# Substitutions in an antibody Fv against immunity protein 50

Target, immunity protein 50 of a Pseudomonadota polymorphic toxin system (possibly one domain of it): MHFSTLLIHDATLSAIYVSWEAARCDIRLLPVGLPPHMLVFEGFTSIELPRRESWGPSSSVNSSAELKTGQFEIELQSGDTLRIEAAHWSFRPEVG

Starting Fv: VH: QVQLVQSGAEVKKPGSSVKVSCKASGGTFDDPLIGWVRQAPGQGLEWMGVISPVYGMTDYPQRFQGRVTITADESTATAYMELRSLRSDDTAVYYCARTTGEEDSSRGYGYWGQGTLVTVSS VL: DIQMTQSPSSLSASVGDRVTITCRASDMIYNFLNWYQHKPGEAPKLLIYSASNLHTGVPSRFSGSGSGTDFTLTINNLQPEDFATYYCQQGKKRPLSFGGGTKVEIK

Computed backbone of the complex, before any changes:
Amino acid sequence: MHFSTLLIHDATLSAIYVSWEAARCDIRLLPVGLPPHMLVFEGFTSIELPRRESWGPSSSVNSSAELKTGQFEIELQSGDTLRIEAAHWSFRPEVG
Amino acid sequence: QVQLVQSGAEVKKPGSSVKVSCKASGGTFDDPLIGWVRQAPGQGLEWMGVISPVYGMTDYPQRFQGRVTITADESTATAYMELRSLRSDDTAVYYCARTTGEEDSSRGYGYWGQGTLVTVSS
Amino acid sequence: DIQMTQSPSSLSASVGDRVTITCRASDMIYNFLNWYQHKPGEAPKLLIYSASNLHTGVPSRFSGSGSGTDFTLTINNLQPEDFATYYCQQGKKRPLSFGGGTKVEIK
């Protein structure tokens, strides 16, 4: 399953959870027209989570891509780009 | 080899709707993004939107928001594109297209339907 | 939205020529750039994906290069079947967008 199959444009980012010990970064998203989902990165080796909001406040996703295997980029409409290097990713409805 | 077969040509009046079908001959949509691209006479290619059947997600250009709906029926391996409130400048050949597999992160379309001519005239 | 500016809009060439078509993105698209060939009455055909990779069955006389914002499609030893319109398309950010096309005509 390619990361490119995630159509998360205009999804609302509500939370980011990081477990250092588990090397896990979970991003809670509210996709347009769907219930909340978790975008989970496992085995991360780097995360960059800027929150400068140079274009103004926003938590809406503008674009997302896997630039090459294991290197992920999520650009917010605030002008902030989240960058994650991780071994695995998954996307599933938030459980309970 | 995957083949995409589209419904036949249509002639429509302004203000009406058209729904074009795109059936995968392989019988499944398990992997790919299914996109829709049109070409008006004398014009270039224009992207109209996409569906990810696995996640039940769609995305559309702003200019088509509210006018286009892309759906997929996995039981029949058929995708649909409905364009509403038709205008004369919607006259075009409409193509469905699908990405080239699991390794293609470029979002390139390696498989194309034969095209469906939609003519909008009064 | 990312605009793709393709140059030239048309060119005339002879069989055997080397032709070069350029495409520029209005924003960083890394290597998310695809090239298509389109002939009248046919569906577009993918030639190059991810800037430089030949799609299955595409002759080796076609090549793609570039990254970031500037990209080039090169056709070496132009053949009669290569007279067509060529489009670049970015896949980095939705909405996906195509260049305006380059019509390659016989001289």
């Amino acid at each position: 399953m390619h990361f490119s199959t995630l159509l998360i444009h205009d999804a609302t980012l509500s939370a980011i959870y990081v477990s250092w010990e588990a090397a896990r970064c979970d991003i809670r998203l509210l996709p347009v027209g769907l219930p909340p989902h978790m975008l989970v990165f496992e085995g991360f080796t780097s995360i960059e989570l800027p929150r400068r909001e140079s274009w103004g406040p926003s938590s809406s996703v503008n674009s997302s891509a896997e630039l090459k295997t294991g290197q992920f980029e999520i650009e917010l409409q605030s002008g902030d780009t989240l960058r994650i290097e991780a071994a695995h990713w998954s996307f599933r409805p938030e459980v309970g | 080899q995957v083949q995409l077969v589209q419904s036949g040509a249509e002639v429509k009046k302004p203000g009406s709707s058209v729904k074009v079908s795109c059936k995968a001959s392989g019988g499944t949509f398990d992997d790919p993004l299914i996109g829709w691209v049109r070409q008006a006479p004398g014009q270039g290619l224009e992207w109209m939107g996409v569906i990810s059947p696995v996640y039940g997600m769609t995305d559309y250009p702003q200019r088509f928001q509210g006018r286009v709906t892309i759906t997929a029926d996995e039981s029949t391996a058929t995708a649909y594109m409905e364009l509403r409130s038709l205008r004369s400048d919607d006259t075009a050949v409409y193509y469905c297209a699908r990405t080239t597999g699991e390794e293609d992160s470029s979002r390139g379309y390696g498989y194309w339907g034969q095209g469906t001519l939609v003519t909008v005239s009064s | 939205d990312i605009q793709m500016t393709q140059s030239p809009s048309s060119l005339s060439a002879s069989v055997g020529d080397r032709v070069t078509i350029t495409c520029r993105a209005s924003d960083m698209i890394y290597n998310f750039l695809n090239w298509y060939q389109h002939k009248p009455g046919e569906a577009p055909k993918l030639l190059i994906y991810s800037a430089s990779n030949l799609h299955t069955g595409v002759p080796s006389r076609f090549s793609g290069s570039g990254s970031g914002t500037d990209f080039t499609l090169t056709i070496n030893n132009l053949q009669p079947e290569d007279f067509a319109t060529y489009y670049c398309q970015q896949g980095k950010k939705r909405p996906l967008s195509f260049g305006g096309g380059t019509k390659v005509e016989i001289k």

The site has two parts. The heavy chain mainly covers the target's N-terminal stretch, Met1 to His9, plus nearby Pro31, Leu34 and Phe91. The light chain mainly meets the strand running from Asn62 to Leu67, and Glu73.

All structures and binding effects here are computed, not measured. Numbering is sequential along each chain, and each mutant is compared with the working design, meaning the best so far.

## Heavy-chain Glu102 to Arg, light-chain Phe32 to Leu

This mutant likely binds far more loosely than the starting design. Glu102 only grazes target His2, while Phe32 lies against target Ala65 and Leu67. The mutant has no reliable pose, so either the charge reversal or the lost ring could be responsible.

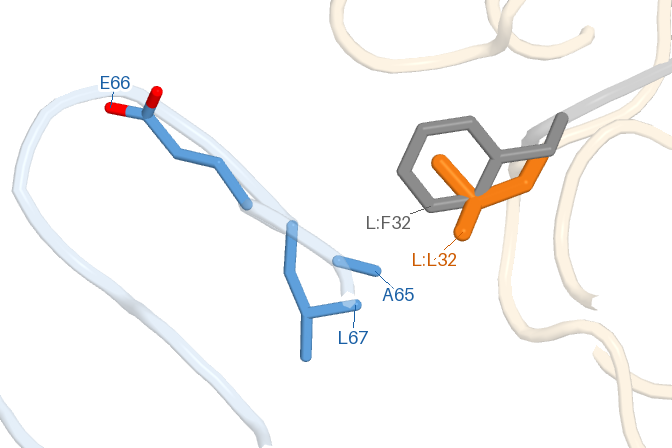
Light-chain Phe32 to Leu beside Ala65, Glu66 and Leu67, with the old side chain gray, the new one orange and target residues blue. Throughout, dashed lines are the polar contacts of just the one model drawn; some don't hold up in repeat predictions, and the text doesn't count them.

## Light-chain Tyr30 to Arg

This substitution is expected to weaken binding. In CDR-L1, Tyr30 rests on target Leu67 and Glu73 and hydrogen-bonds to the latter. Arg could in principle pair with that acid, but no dependable pose emerges. Tyr's combination of ring and hydroxyl presumably fits better.

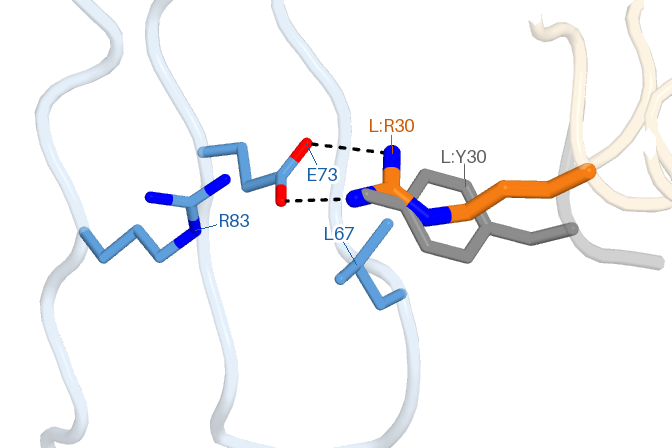
Light-chain Tyr30 to Arg near target Leu67, Glu73 and Arg83.

## Heavy-chain Leu33 to Trp

Modelled binding drops sharply with Trp here. Leu33, in CDR-H1, sits against target Thr5 and Leu7. The mutant cannot be placed with confidence, and my guess is that the indole is too bulky.

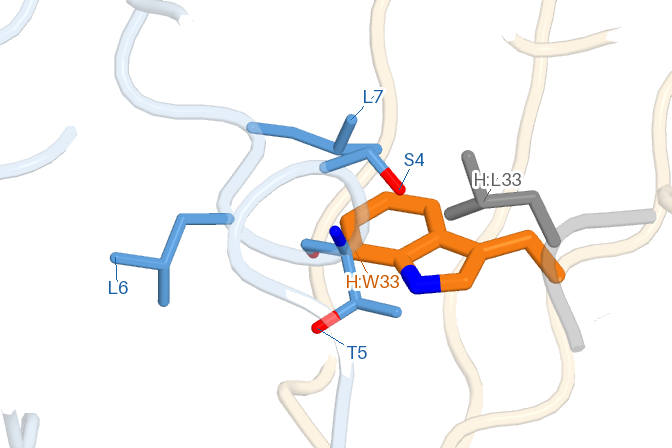
Heavy-chain Leu33 to Trp, overlaid on the earlier pose, with target Ser4 to Leu7.

## Heavy-chain Asp59 to Leu

This appears to have little effect on binding. Asp59, in CDR-H2, touches and hydrogen-bonds to target His9. Leu keeps only the packing, and heavy-chain Met57 loses target Ile8. The hydrogen bond seems dispensable, but the working design stays unchanged.

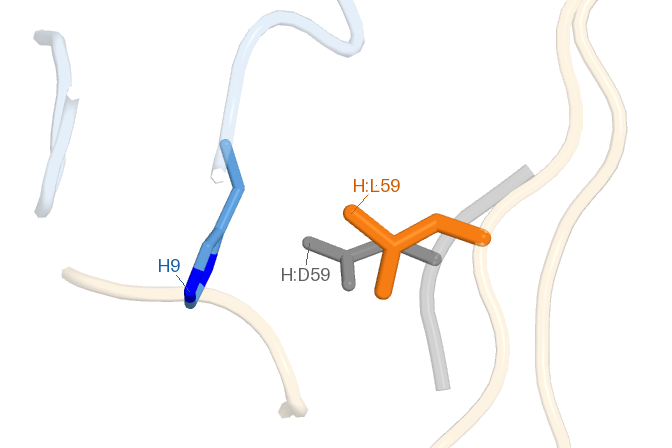
Heavy-chain Asp59 to Leu beside target His9.

## Heavy-chain Thr58 to Glu and Ser105 to Arg

This pair probably makes a much worse binder. Both original residues are peripheral, with Thr58 brushing target Leu7 and Ser105 brushing His2 and Ser4. Larger, charged replacements may not fit, but without a trustworthy pose the contacts cannot explain the result.

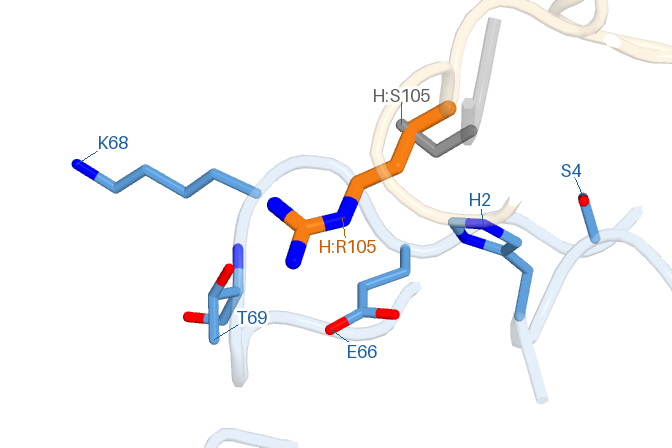
Heavy-chain Ser105 to Arg, overlaid on the earlier pose, near target His2, Ser4 and Glu66.

## Heavy-chain Met57 to Val and Arg107 to Leu

The prediction is a large loss of affinity. Met57 reaches a hydrophobic patch formed by target Leu7, Ile8, Pro31, Leu34 and Phe91, while Arg107 hydrogen-bonds to the target's Ser64 backbone. Val is shorter and Leu's side chain cannot donate that bond. Either could matter, and the mutant's pose is uncertain.

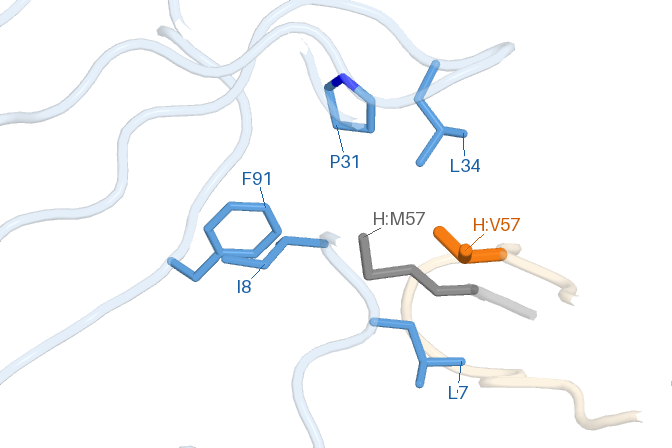
Heavy-chain Met57 to Val among target Leu7, Ile8, Pro31, Leu34 and Phe91.

## Heavy-chain Ser52 to Asn

The complex is likely about as tight as before. Both small polar residues hydrogen-bond to the target's Thr5 backbone and touch Leu7. Elsewhere, the heavy-chain Ser105 backbone gains a bond to target Ser4, while Met57 loses Ile8. Asn is not kept here.

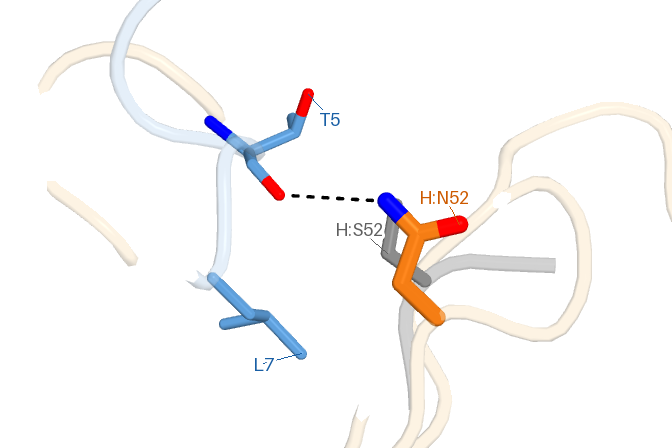
Heavy-chain Ser52 to Asn beside target Thr5 and Leu7.

## Heavy-chain Asp104 to Asn, light-chain Phe32 to Leu

These substitutions are expected to weaken binding greatly, and the pose becomes unreliable. Asp104 has only glancing contact with target His2 and Ser4. Both mutants carrying Leu32 fare badly, which suggests the ring on target Ala65 and Leu67 matters, though neither isolates it.

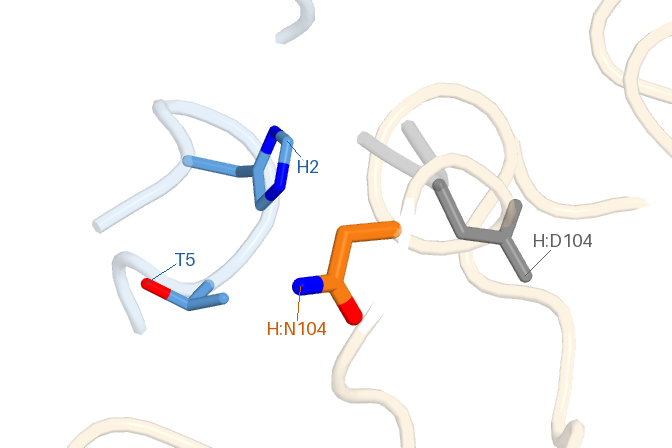
Heavy-chain Asp104 to Asn near target His2 and Thr5.

## Heavy-chain Leu33 to Tyr and Glu102 to Lys

Predicted binding falls steeply, with no convincing pose. As with Trp, a ring at position 33 may crowd target Thr5 and Leu7. However, this mutant also repeats the charge reversal near target His2, so the cause is ambiguous.

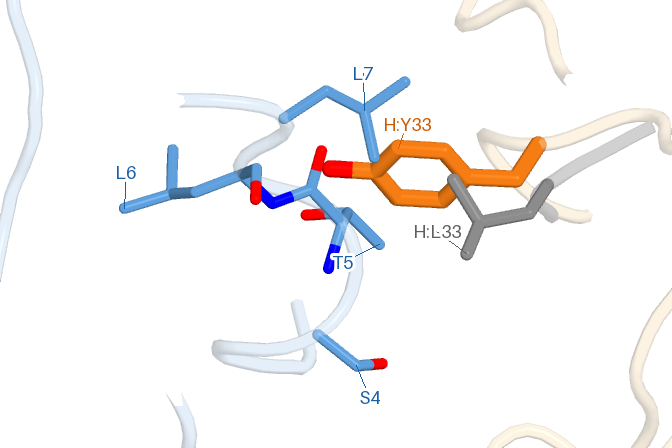
Heavy-chain Leu33 to Tyr, overlaid on the earlier pose, with target Ser4 to Leu7.

## Heavy-chain Tyr55 to Phe

This substitution appears to improve binding. Tyr55, in CDR-H2, contacts target Thr5, Leu6 and Phe91 with no hydrogen bond to the target. Phe keeps Leu6 and Phe91 and trades Thr5 for Met1. These greasy surroundings plausibly prefer a ring without a hydroxyl. Phe55 enters the working design.

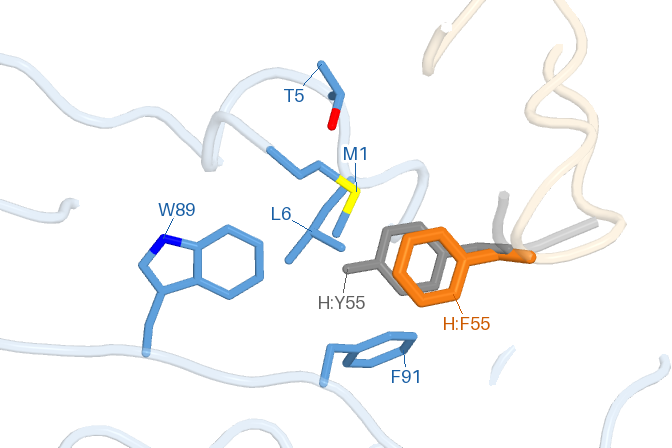
Heavy-chain Tyr55 to Phe with target Met1, Thr5, Leu6 and Phe91.

## Heavy-chain Ile51 to Val and Asp59 to Arg

This is probably a worse binder. Ile and Val alike only skim target Leu7. Asp59 now sits loosely by target Leu7 and His9, whereas Arg packs against His9 and hydrogen-bonds to it. That added contact does not explain the decline, and neither substitution is kept.

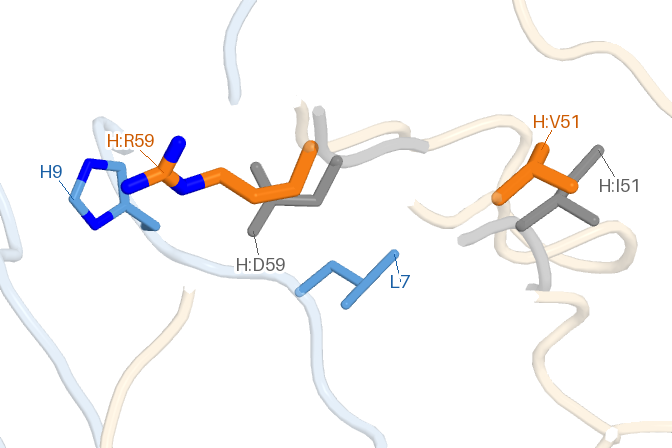
Heavy-chain Asp59 to Arg and Ile51 to Val near target Leu7 and His9.

## Heavy-chain Asp59 to Leu and Asp104 to Ile

Predicted affinity rises. Leu59 settles against target His9. In CDR-H3, Ile104 keeps the contacts Asp104 now has with target His2 and Thr5 and adds a backbone hydrogen bond to Ser4, while neighbouring Ser105 loses His2.

Removing partly buried charges may help. Leu59 alone was neutral, which hints at Ile104, but that was before Phe55 was added. Both are carried forward.

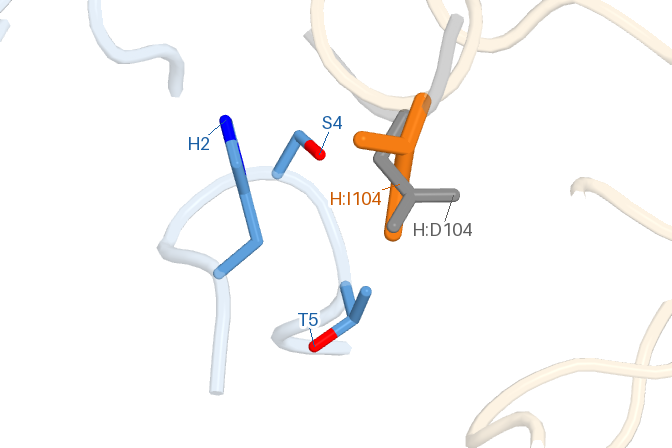
Heavy-chain Asp104 to Ile with target His2, Ser4 and Thr5.

## Heavy-chain Ser52 to Asn, light-chain Arg94 to Tyr

The complex is likely tighter with this pair. Asn52 restores the bond to the target's Thr5 backbone, which Ser52 no longer makes. In CDR-L3, Tyr94 gives up Arg's bonds to the target's Ser4 and Leu6 backbone, keeps Leu7 and adds His9. Heavy-chain Met57 and Leu59 pick up target Ile8 and Leu7 respectively, while heavy-chain Pro32 loses Thr5.

Fuller packing around Leu7 may outweigh the lost bonds. Asn52 was neutral in an earlier background, so the credit remains unassigned. Both join the working design.

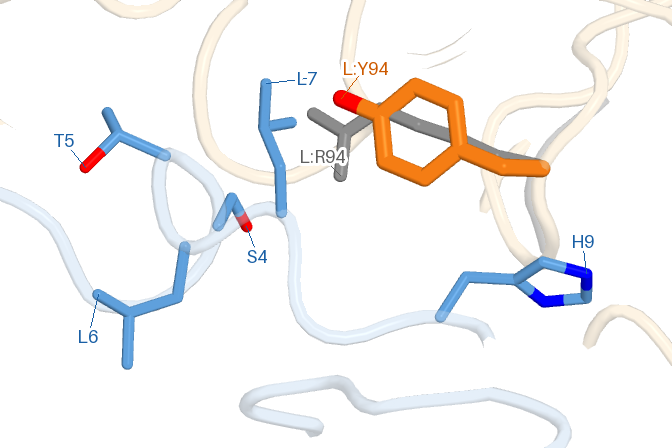
Light-chain Arg94 to Tyr with target Ser4, Leu6, Leu7 and His9.

## Light-chain Lys93 to Thr

This is expected to leave binding about as is. Lys93 hydrogen-bonds to target Asn62 and touches Ser63, while Thr simply packs on both. Light-chain Lys92 gains a salt bridge to target Glu75, and the Tyr94 backbone bonds to His9, perhaps compensating. Lys93 stays.

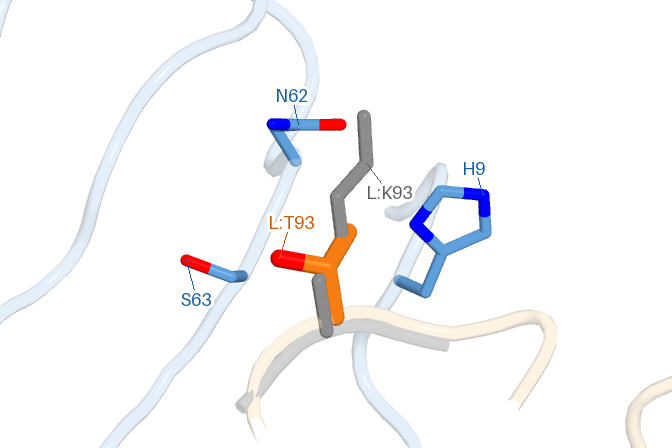
Light-chain Lys93 to Thr near target His9, Asn62 and Ser63.

## Heavy-chain Asp31 to Glu, light-chain Lys93 to Thr

Modelled binding holds steady. Thr93 brings the same contact changes as before. Asp31 barely reaches target Thr5 and Glu makes no lasting contact, so this position seems to contribute little. Neither is adopted.

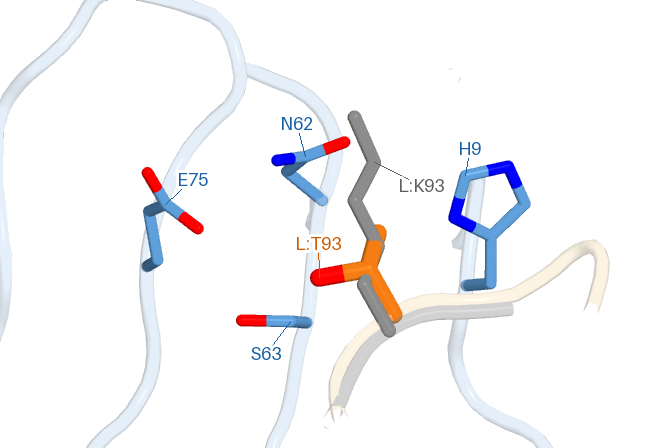
Light-chain Lys93 to Thr with target His9, Asn62, Ser63 and Glu75.

## Heavy-chain Ser105 to Asp, light-chain Tyr30 to Trp

This pair appears to impair binding. Asp105 turns a marginal contact into a hydrogen bond with target Ser4, but brings negative charge close to Glu66. Trp30 keeps target Leu67 and loses Glu73. Either repulsion or the lost hydroxyl could be the cost, and both substitutions are dropped.

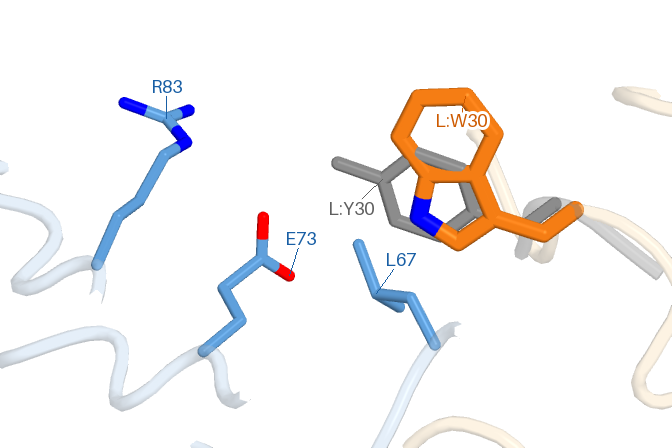
Light-chain Tyr30 to Trp near target Leu67, Glu73 and Arg83.

## The resulting design

The best design carries heavy-chain Asn52, Phe55, Leu59 and Ile104, plus light-chain Tyr94. It is predicted to bind far better than the start, with a confidently modelled interface.

Final sequence: VH: QVQLVQSGAEVKKPGSSVKVSCKASGGTFDDPLIGWVRQAPGQGLEWMGVINPVFGMTLYPQRFQGRVTITADESTATAYMELRSLRSDDTAVYYCARTTGEEISSRGYGYWGQGTLVTVSS VL: DIQMTQSPSSLSASVGDRVTITCRASDMIYNFLNWYQHKPGEAPKLLIYSASNLHTGVPSRFSGSGSGTDFTLTINNLQPEDFATYYCQQGKKYPLSFGGGTKVEIK

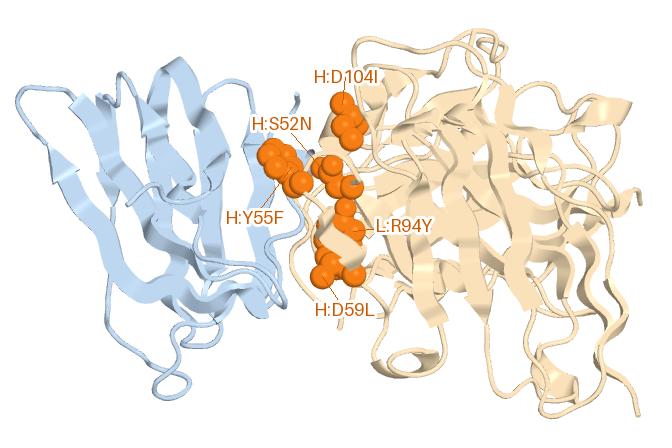
The whole final complex, with the target pale blue, the binder pale orange and side chains that differ from the start as orange spheres.

## What this target wants

The predictions favor hydrophobic cover over the target's N-terminal stretch. On the heavy chain, that means Leu33 and Val50 on Leu7, Phe55 against Met1, Leu6 and Phe91, and a long Met57 in the adjoining patch. The favored combinations also put heavy-chain Leu59 and light-chain Tyr94 on His9, and heavy-chain Ile104 on His2, Ser4 and Thr5.

The favored design holds the target's backbone with polar side chains: heavy-chain Asn52 at Thr5, and Arg107 at Ser4 and Ser64. Along the strands, it keeps light-chain Phe32 and Tyr30 on Leu67, with the Tyr30 hydroxyl and Lys92 engaging Glu73. Light-chain 93 and heavy-chain 31 tolerate the changes tried.

The predictions argue against bulky rings at heavy-chain 33 and against replacing light-chain Tyr30. With less certainty, since these came in pairs, they disfavor shrinking heavy-chain Met57 or light-chain Phe32, replacing heavy-chain Arg107, and putting positive charge at heavy-chain 59 or 102, or either charge at 105.